Student: The target is a STAS domain-containing protein from Alteromonadaceae.

Target sequence: MSLFEINDKGNVIVHGQLDRDTLSKNFWETLSNGERSVLQQNKRCCVDLSDVERADSAGLAWLINAVRDAEQNGVSIVLNKMPEKLKKLAKISNADSFLPVE

Starting nanobody: EVQLVESGGGLVQPGGSLTLSCAASGFTFSSALTAWYRQAPGKKRELVAGITFYGRTVYADSVKGRFTISRDNAKNSVYLQMNSLRAEDTAVYYCAALHLVLGEGFTFKNYWGQGTLVTVSS

Modelled complex:
Amino acid sequence: MSLFEINDKGNVIVHGQLDRDTLSKNFWETLSNGERSVLQQNKRCCVDLSDVERADSAGLAWLINAVRDAEQNGVSIVLNKMPEKLKKLAKISNADSFLPVE
Amino acid sequence: EVQLVESGGGLVQPGGSLTLSCAASGFTFSSALTAWYRQAPGKKRELVAGITFYGRTVYADSVKGRFTISRDNAKNSVYLQMNSLRAEDTAVYYCAALHLVLGEGFTFKNYWGQGTLVTVSS
């Protein structure tokens, strides 16, 4: 199971461990050309975080980079269903203000 | 080493304006997220405004329309233009930076300035 899945409509679900032990590439770098085209066509990407079980500061950095890279490619990310422990981590890290949460 | 140095604080009358500046050194400023926080006596530190290295801004509701954050990567500086100041804006204002360290481990570091006092009083 990869860290995240993207369906044919461009909706993204992140799974399991969003931390230093699982991360190797930024979100945008992981996408295929077809997946990038879907997101760029939509101009908006909903990222569901409800299945994230563990996260650390590396996971937060990954999310911030995902938002950055998407915006540089014409795609607005929205983060949905952020778990409470990830919200708390973002707040202690002073990163919560920079995350586009709905 | 790493320094964030605020300046521009002082005493100002209600309705007045001030510009706060924060000069950064000791890290790659152009890859940092930067913000202004403030803390009034007996209160929790709160976000005032933030700006990303790619230009996205955020503002506390209490300052929208009155304050403007900006940054100048060539000068390693972030600014807060404060207009239409009110007594409620009296606080110590802190410059903060969240420096993203890319590579193995995907980490970031939080840096804080020592603060600059803004007093809004007649």

Tutor: All the structures and binding effects we discuss are predicted by computation, and none is measured.

Student: Numbering sequentially along each chain, the first candidate changes the binder's isoleucine 51 to alanine. What happens?

Tutor: Ile51, in CDR2, only grazes the target's Phe98. The candidate ranks about level with the starting design, which remains our baseline, the design to beat. Alanine keeps the same faint contact, so the larger side chain probably adds little to the interface.

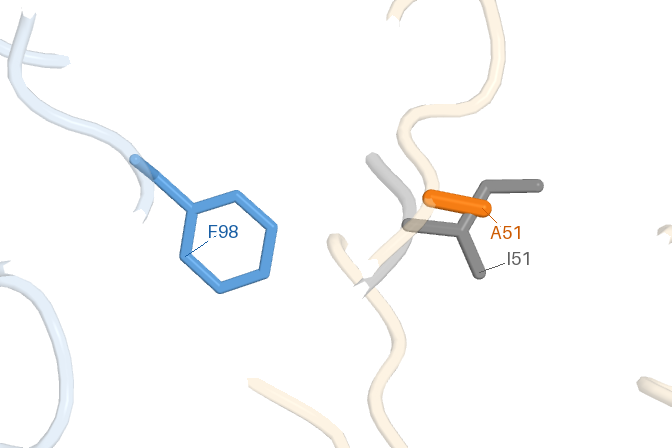
Isoleucine 51 to alanine beside target Phe98, with the old side chain gray, the new one orange and the target blue. Throughout, dashed lines are the polar contacts of just the one model drawn; the text goes by what most predictions agree on, which may be fewer bonds.

Student: What about glycine 105 to alanine?

Tutor: This CDR3 glycine brushes the target's Arg20 and Ala58. Predicted binding is essentially unchanged, and glycine stays. Alanine is just as peripheral, although binder Phe108 loses contact with target Ser57, and binder Asn110 loses its hydrogen bond to target Asn94.

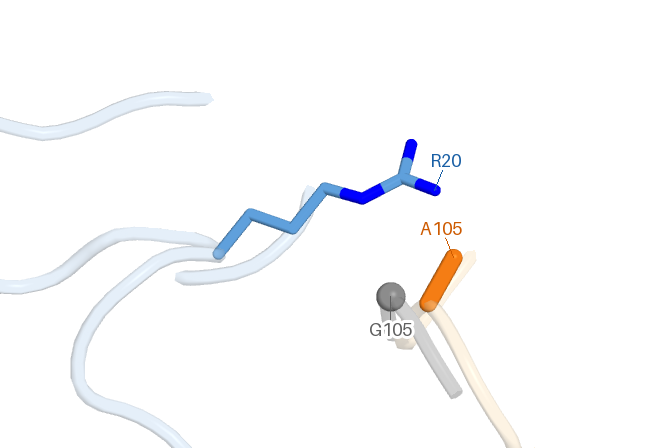
Glycine 105 to alanine, with target Arg20.

Student: And threonine 107 to isoleucine, in the same loop?

Tutor: Thr107 makes only glancing contact with target Ala61. The ranking hardly moves, so the change is not kept. Isoleucine skims target Ser57 instead, while binder Phe106 leaves target Ser24. The added hydrophobic surface seems to find little to cover.

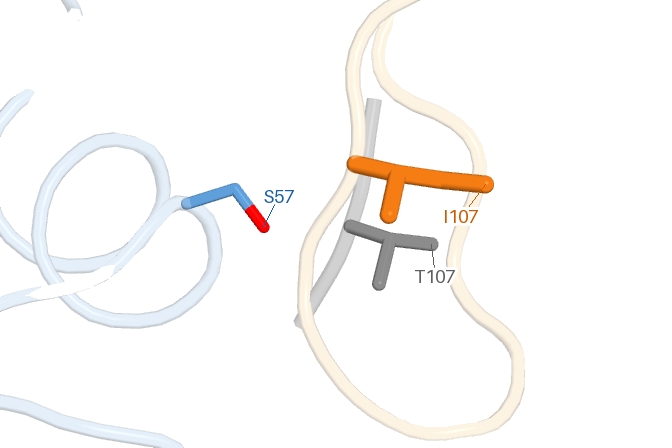
Threonine 107 to isoleucine, with target Ser57.

Student: How does arginine 56 to phenylalanine fare?

Tutor: Arg56, in CDR2, hydrogen-bonds to the backbone of target Phe98. This candidate ranks lower, and the baseline stands. The variant cannot be placed reliably on the target, so its contacts are unknown. Phenylalanine's side chain cannot donate a hydrogen bond, which is a plausible cause.

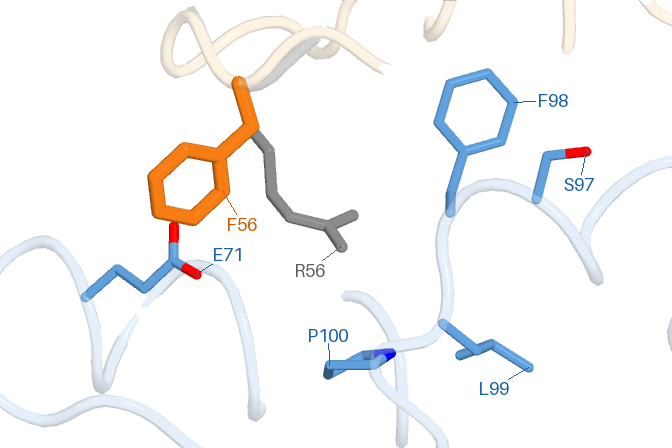
Arginine 56 to phenylalanine, overlaid on the baseline pose, with target Glu71, Ser97, Phe98, Leu99 and Pro100.

Student: What does tyrosine 54 to lysine do?

Tutor: Tyr54, also in CDR2, rests against target Arg68. The modelled interface is about as good as before, and tyrosine is retained. Lysine lies against the target's Glu71 and Gln72, where its positive charge may suit the glutamate. Other contacts shift both ways: binder Leu98 gains target Ile64 and Phe98, for example, while binder Thr52 loses Phe98. The gains and losses may cancel.

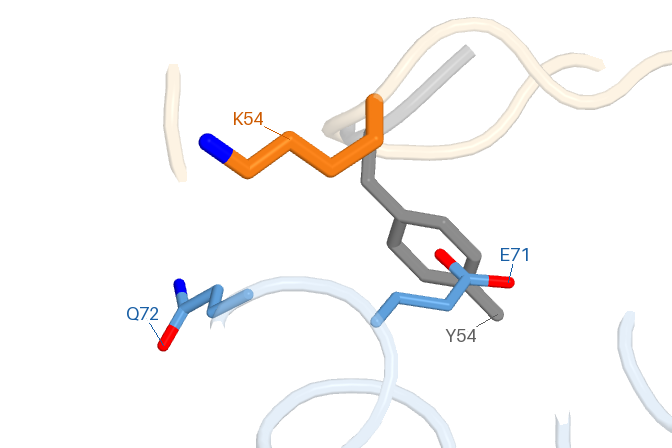
Tyrosine 54 to lysine, with the old binder overlaid on the new pose beside target Glu71 and Gln72.

Student: And its neighbor, phenylalanine 53 to leucine?

Tutor: Phe53 also leans on target Arg68. The candidate ties roughly with the baseline and is set aside. Leucine preserves that contact, suggesting that an aromatic ring is not essential here. Binder Leu98 and Leu100 gain contacts, while binder Thr52 loses target Phe98 and binder Asn110 loses its bond to target Asn94.

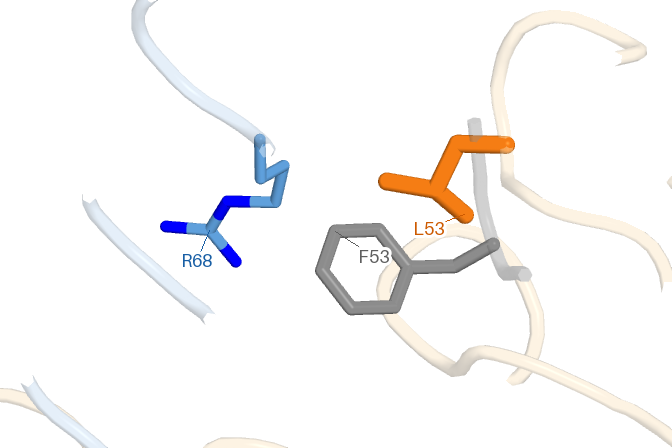
Phenylalanine 53 to leucine, with target Arg68.

Student: What happens with phenylalanine 106 to leucine?

Tutor: Phe106, in CDR3, nestles among the target's Leu23, Ser24, Asn26 and Ala58, and its backbone hydrogen-bonds to that of Ala58. The change is predicted to diminish binding and is dropped. No dependable arrangement of the complex emerges, but leucine may be too small to span the surface that the flat ring covers.

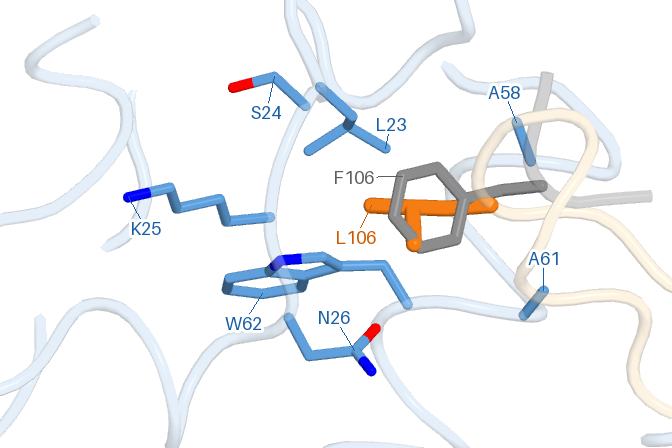
Phenylalanine 106 to leucine, with target residues including Leu23, Ser24, Asn26 and Ala58.

Student: And phenylalanine 108 to asparagine?

Tutor: This CDR3 ring touches the target's Ser57, Leu60, Ala61 and Ser93, all in helices. Asparagine ranks lower, so the baseline holds. The variant's placement is too uncertain to read contacts from. A small polar amide is probably a poor partner for the nonpolar Leu60 and Ala61.

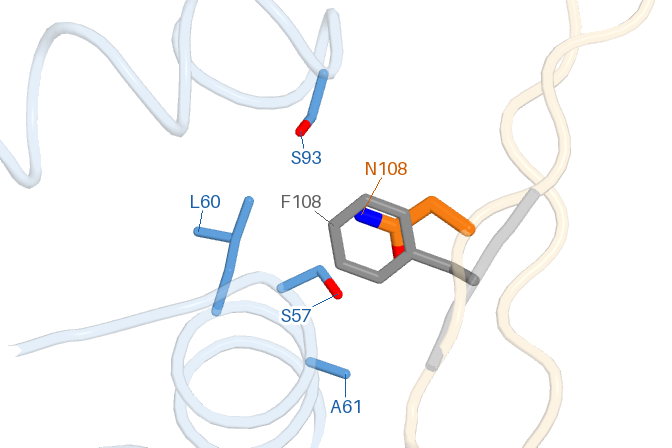
Phenylalanine 108 to asparagine, with target Ser57, Leu60, Ala61 and Ser93.

Student: What about isoleucine 51 to arginine?

Tutor: Ile51 has just its faint contact with target Phe98. There is no appreciable difference in rank, and isoleucine stays. Arginine scarcely reaches Phe98 either. Binder Tyr54 gains target Gln72, while binder Thr52 loses Phe98 and binder Asn110 loses its bond to target Asn94. With both alanine and arginine tolerated, position 51 appears to matter little to the interface.

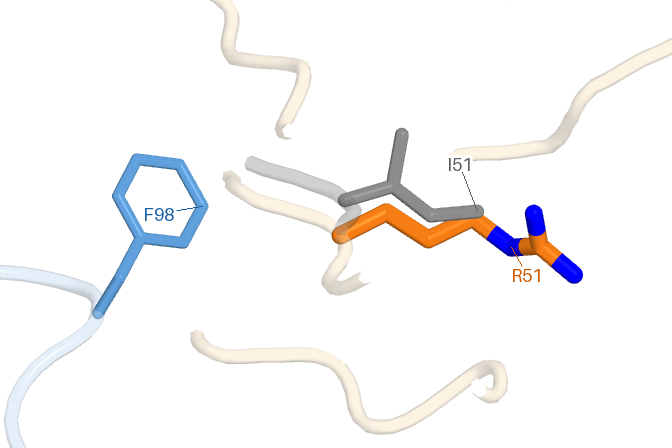
Isoleucine 51 to arginine, with target Phe98.

Student: How does phenylalanine 108 to leucine compare?

Tutor: The ring, again, lies against target Ser57, Leu60, Ala61 and Ser93. This candidate ranks far higher and becomes the baseline. Leucine keeps Leu60 and Ala61 but exchanges the serines for target Ile64. Elsewhere, binder Phe53 also reaches Ile64, binder Leu100 meets target Asn65, and binder Ser31 hydrogen-bonds to target Arg68, though binder Phe106 loses target Ser24. Taken with the asparagine result, this suggests that the site needs a hydrophobic side chain, and that a branched one fits the helix better than a ring.

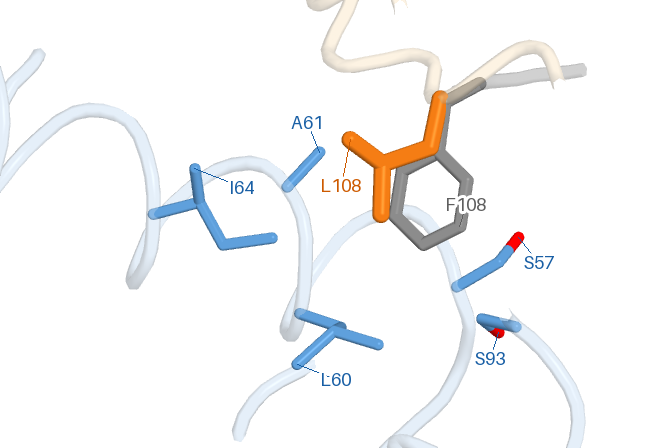
Phenylalanine 108 to leucine, with target Ser57, Leu60, Ala61, Ile64 and Ser93.

Student: On that baseline, what does threonine 107 to isoleucine do?

Tutor: Thr107 still only grazes target Ala61. Predicted binding holds steady, so threonine remains. Isoleucine makes the same marginal contact. Its neutrality on both baselines suggests that a residue can sit between important positions yet contribute little itself.

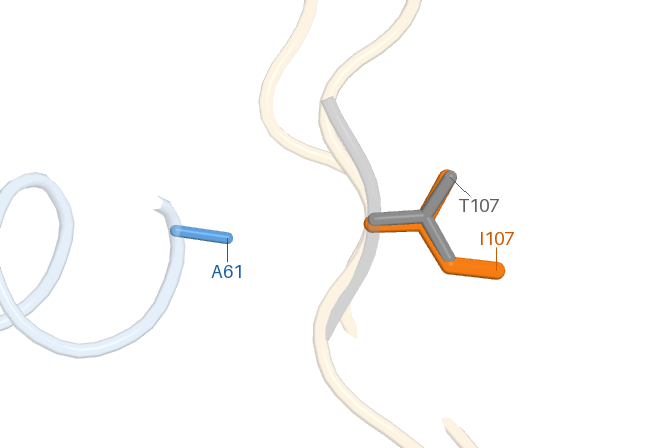
Threonine 107 to isoleucine, with target Ala61.

Student: And phenylalanine 106 to tyrosine?

Tutor: In the current baseline, Phe106 contacts the target's Leu23, Asn26, Ala58, Ala61 and Trp62. Tyrosine is predicted to boost binding, and it is carried forward with Leu108. It keeps all those contacts and adds hydrogen bonds to the backbone and side chain of Asn26, although the bond between binder Ser31 and target Arg68 disappears. Unlike leucine, tyrosine preserves the ring, and its hydroxyl probably helps by engaging the polar edge of this site.

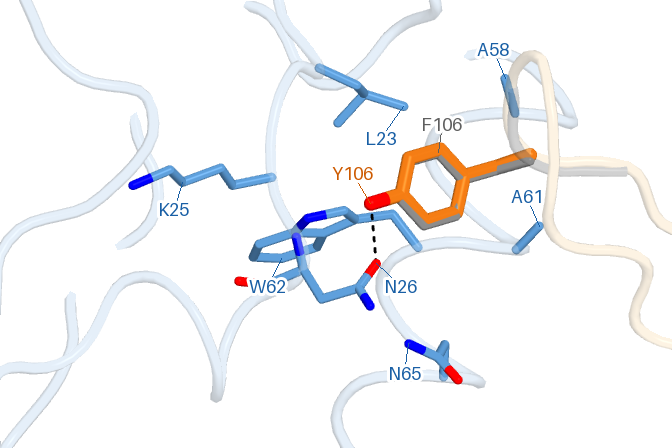
Phenylalanine 106 to tyrosine, with target residues including Leu23, Asn26, Ala58, Ala61 and Trp62.

Student: What comes of tyrosine 54 to isoleucine?

Tutor: Tyr54 sits against target Arg68. The candidate ranks about the same, leaving the baseline in place. Isoleucine contacts target Glu71 instead. Lysine also switches partners, so this part of the helix seems to offer alternative resting places for quite different side chains.

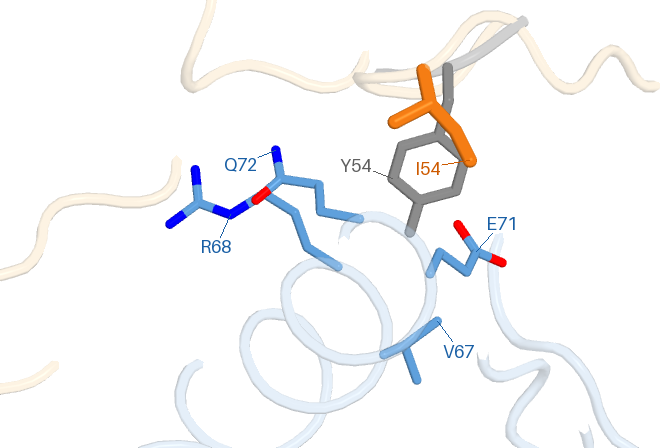
Tyrosine 54 to isoleucine, with target Val67, Arg68, Glu71 and Gln72.

Student: How about leucine 102 to aspartate?

Tutor: Leu102, in CDR3, lies against target Asn65. The modelled interface deteriorates, and leucine is kept. Aspartate makes no lasting contact with the target. Being short and charged, it probably favors water over the surface that leucine covers.

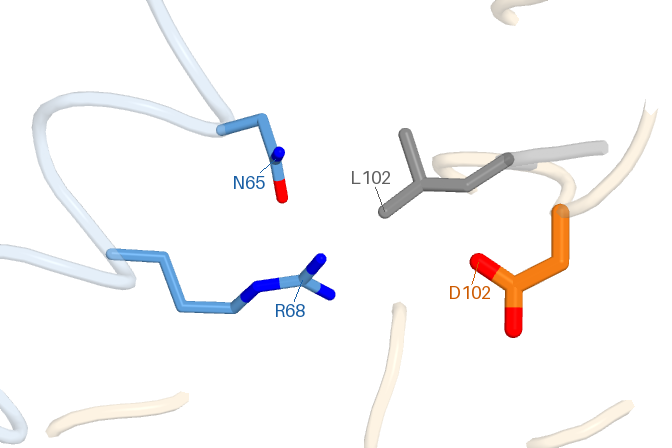
Leucine 102 to aspartate, with target Asn65 and Arg68.

Student: And phenylalanine 53 to glycine?

Tutor: Phe53 now touches both Ile64 and Arg68 on the target. Glycine ranks lower and is not adopted. The position no longer holds any consistent contact, and a new one between binder framework Leu47 and target Ser97 evidently does not compensate. Since leucine is tolerated on the starting design, the likely requirement is hydrophobic bulk.

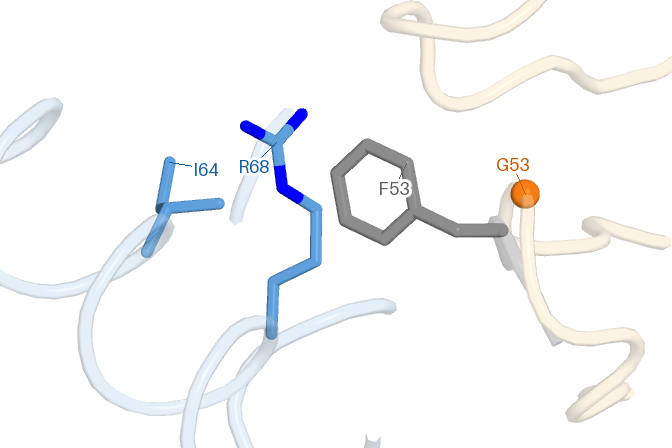
Phenylalanine 53 to glycine, with target Ile64 and Arg68.

Student: What happens with leucine 33 to glycine?

Tutor: Leu33, in CDR1, presses against target Phe98. This change is predicted to diminish binding sharply, so leucine stays. Glycine hardly reaches the ring, and binder Thr52 and Leu98 make contact with it instead. Removing the side chain may leave a hydrophobic gap that these neighbors cannot fill, and glycine may also loosen the loop.

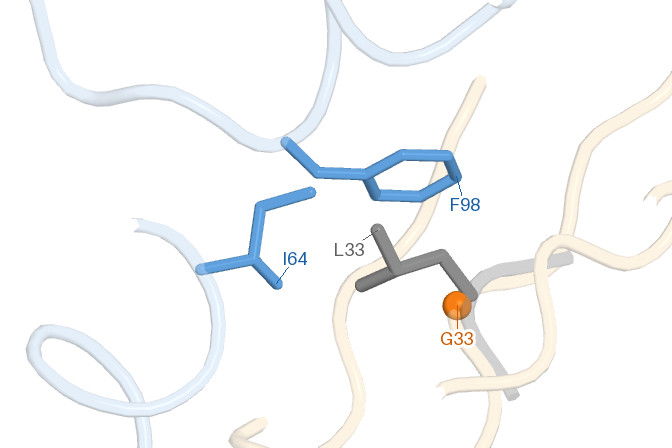
Leucine 33 to glycine, with target Ile64 and Phe98.

Student: And threonine 34 to methionine?

Tutor: Thr34, next along CDR1, has only a slight brush with target Phe98. The candidate ranks higher and becomes the baseline. Methionine touches Phe98 just as lightly, so the contacts do not explain the gain. An effect on the nanobody's internal packing is possible, but that is conjecture.

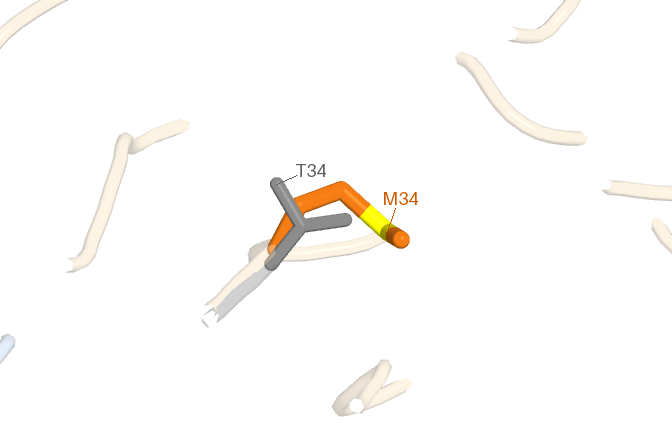
Threonine 34 to methionine, with no target residue near enough to be drawn.

Student: Which design is best overall?

Tutor: The one combining phenylalanine 108 to leucine, phenylalanine 106 to tyrosine and threonine 34 to methionine. It ranks far higher than the start, and its interface is predicted with confidence.

Final sequence: EVQLVESGGGLVQPGGSLTLSCAASGFTFSSALMAWYRQAPGKKRELVAGITFYGRTVYADSVKGRFTISRDNAKNSVYLQMNSLRAEDTAVYYCAALHLVLGEGYTLKNYWGQGTLVTVSS

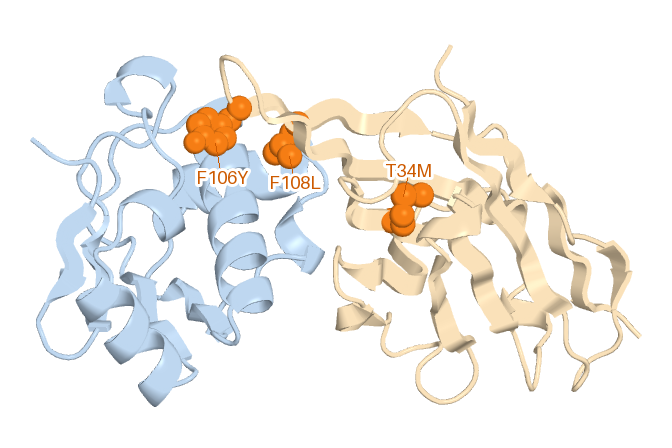
The whole final complex, with the target pale blue, the binder pale orange and the side chains that differ from the start as orange spheres.

Student: So what does this target want from a binder?

Tutor: The predictions favor hydrophobic cover for the target's helical Leu60, Ala61 and Ile64, and for its Phe98. On the binder, that means leucine at 108, leucine at 33 and a bulky nonpolar residue at 53, with Leu100 and Leu102 lying against target Asn65.

They also favor hydrogen bonds around that core. Binder position 106 does best with tyrosine, which supplies a ring and bonds to target Asn26, while binder Arg56 reaches the backbone of target Phe98. Methionine is preferred to threonine at binder position 34, for unclear reasons, and positions 51, 54, 105 and 107 tolerate the replacements tried.

The changes to avoid in the binder, according to the predictions, are glycine at 53 and especially 33, small polar or charged residues in place of the hydrophobic ones at 102 and 108, loss of the ring at 106, and loss of the hydrogen-bond donor at 56.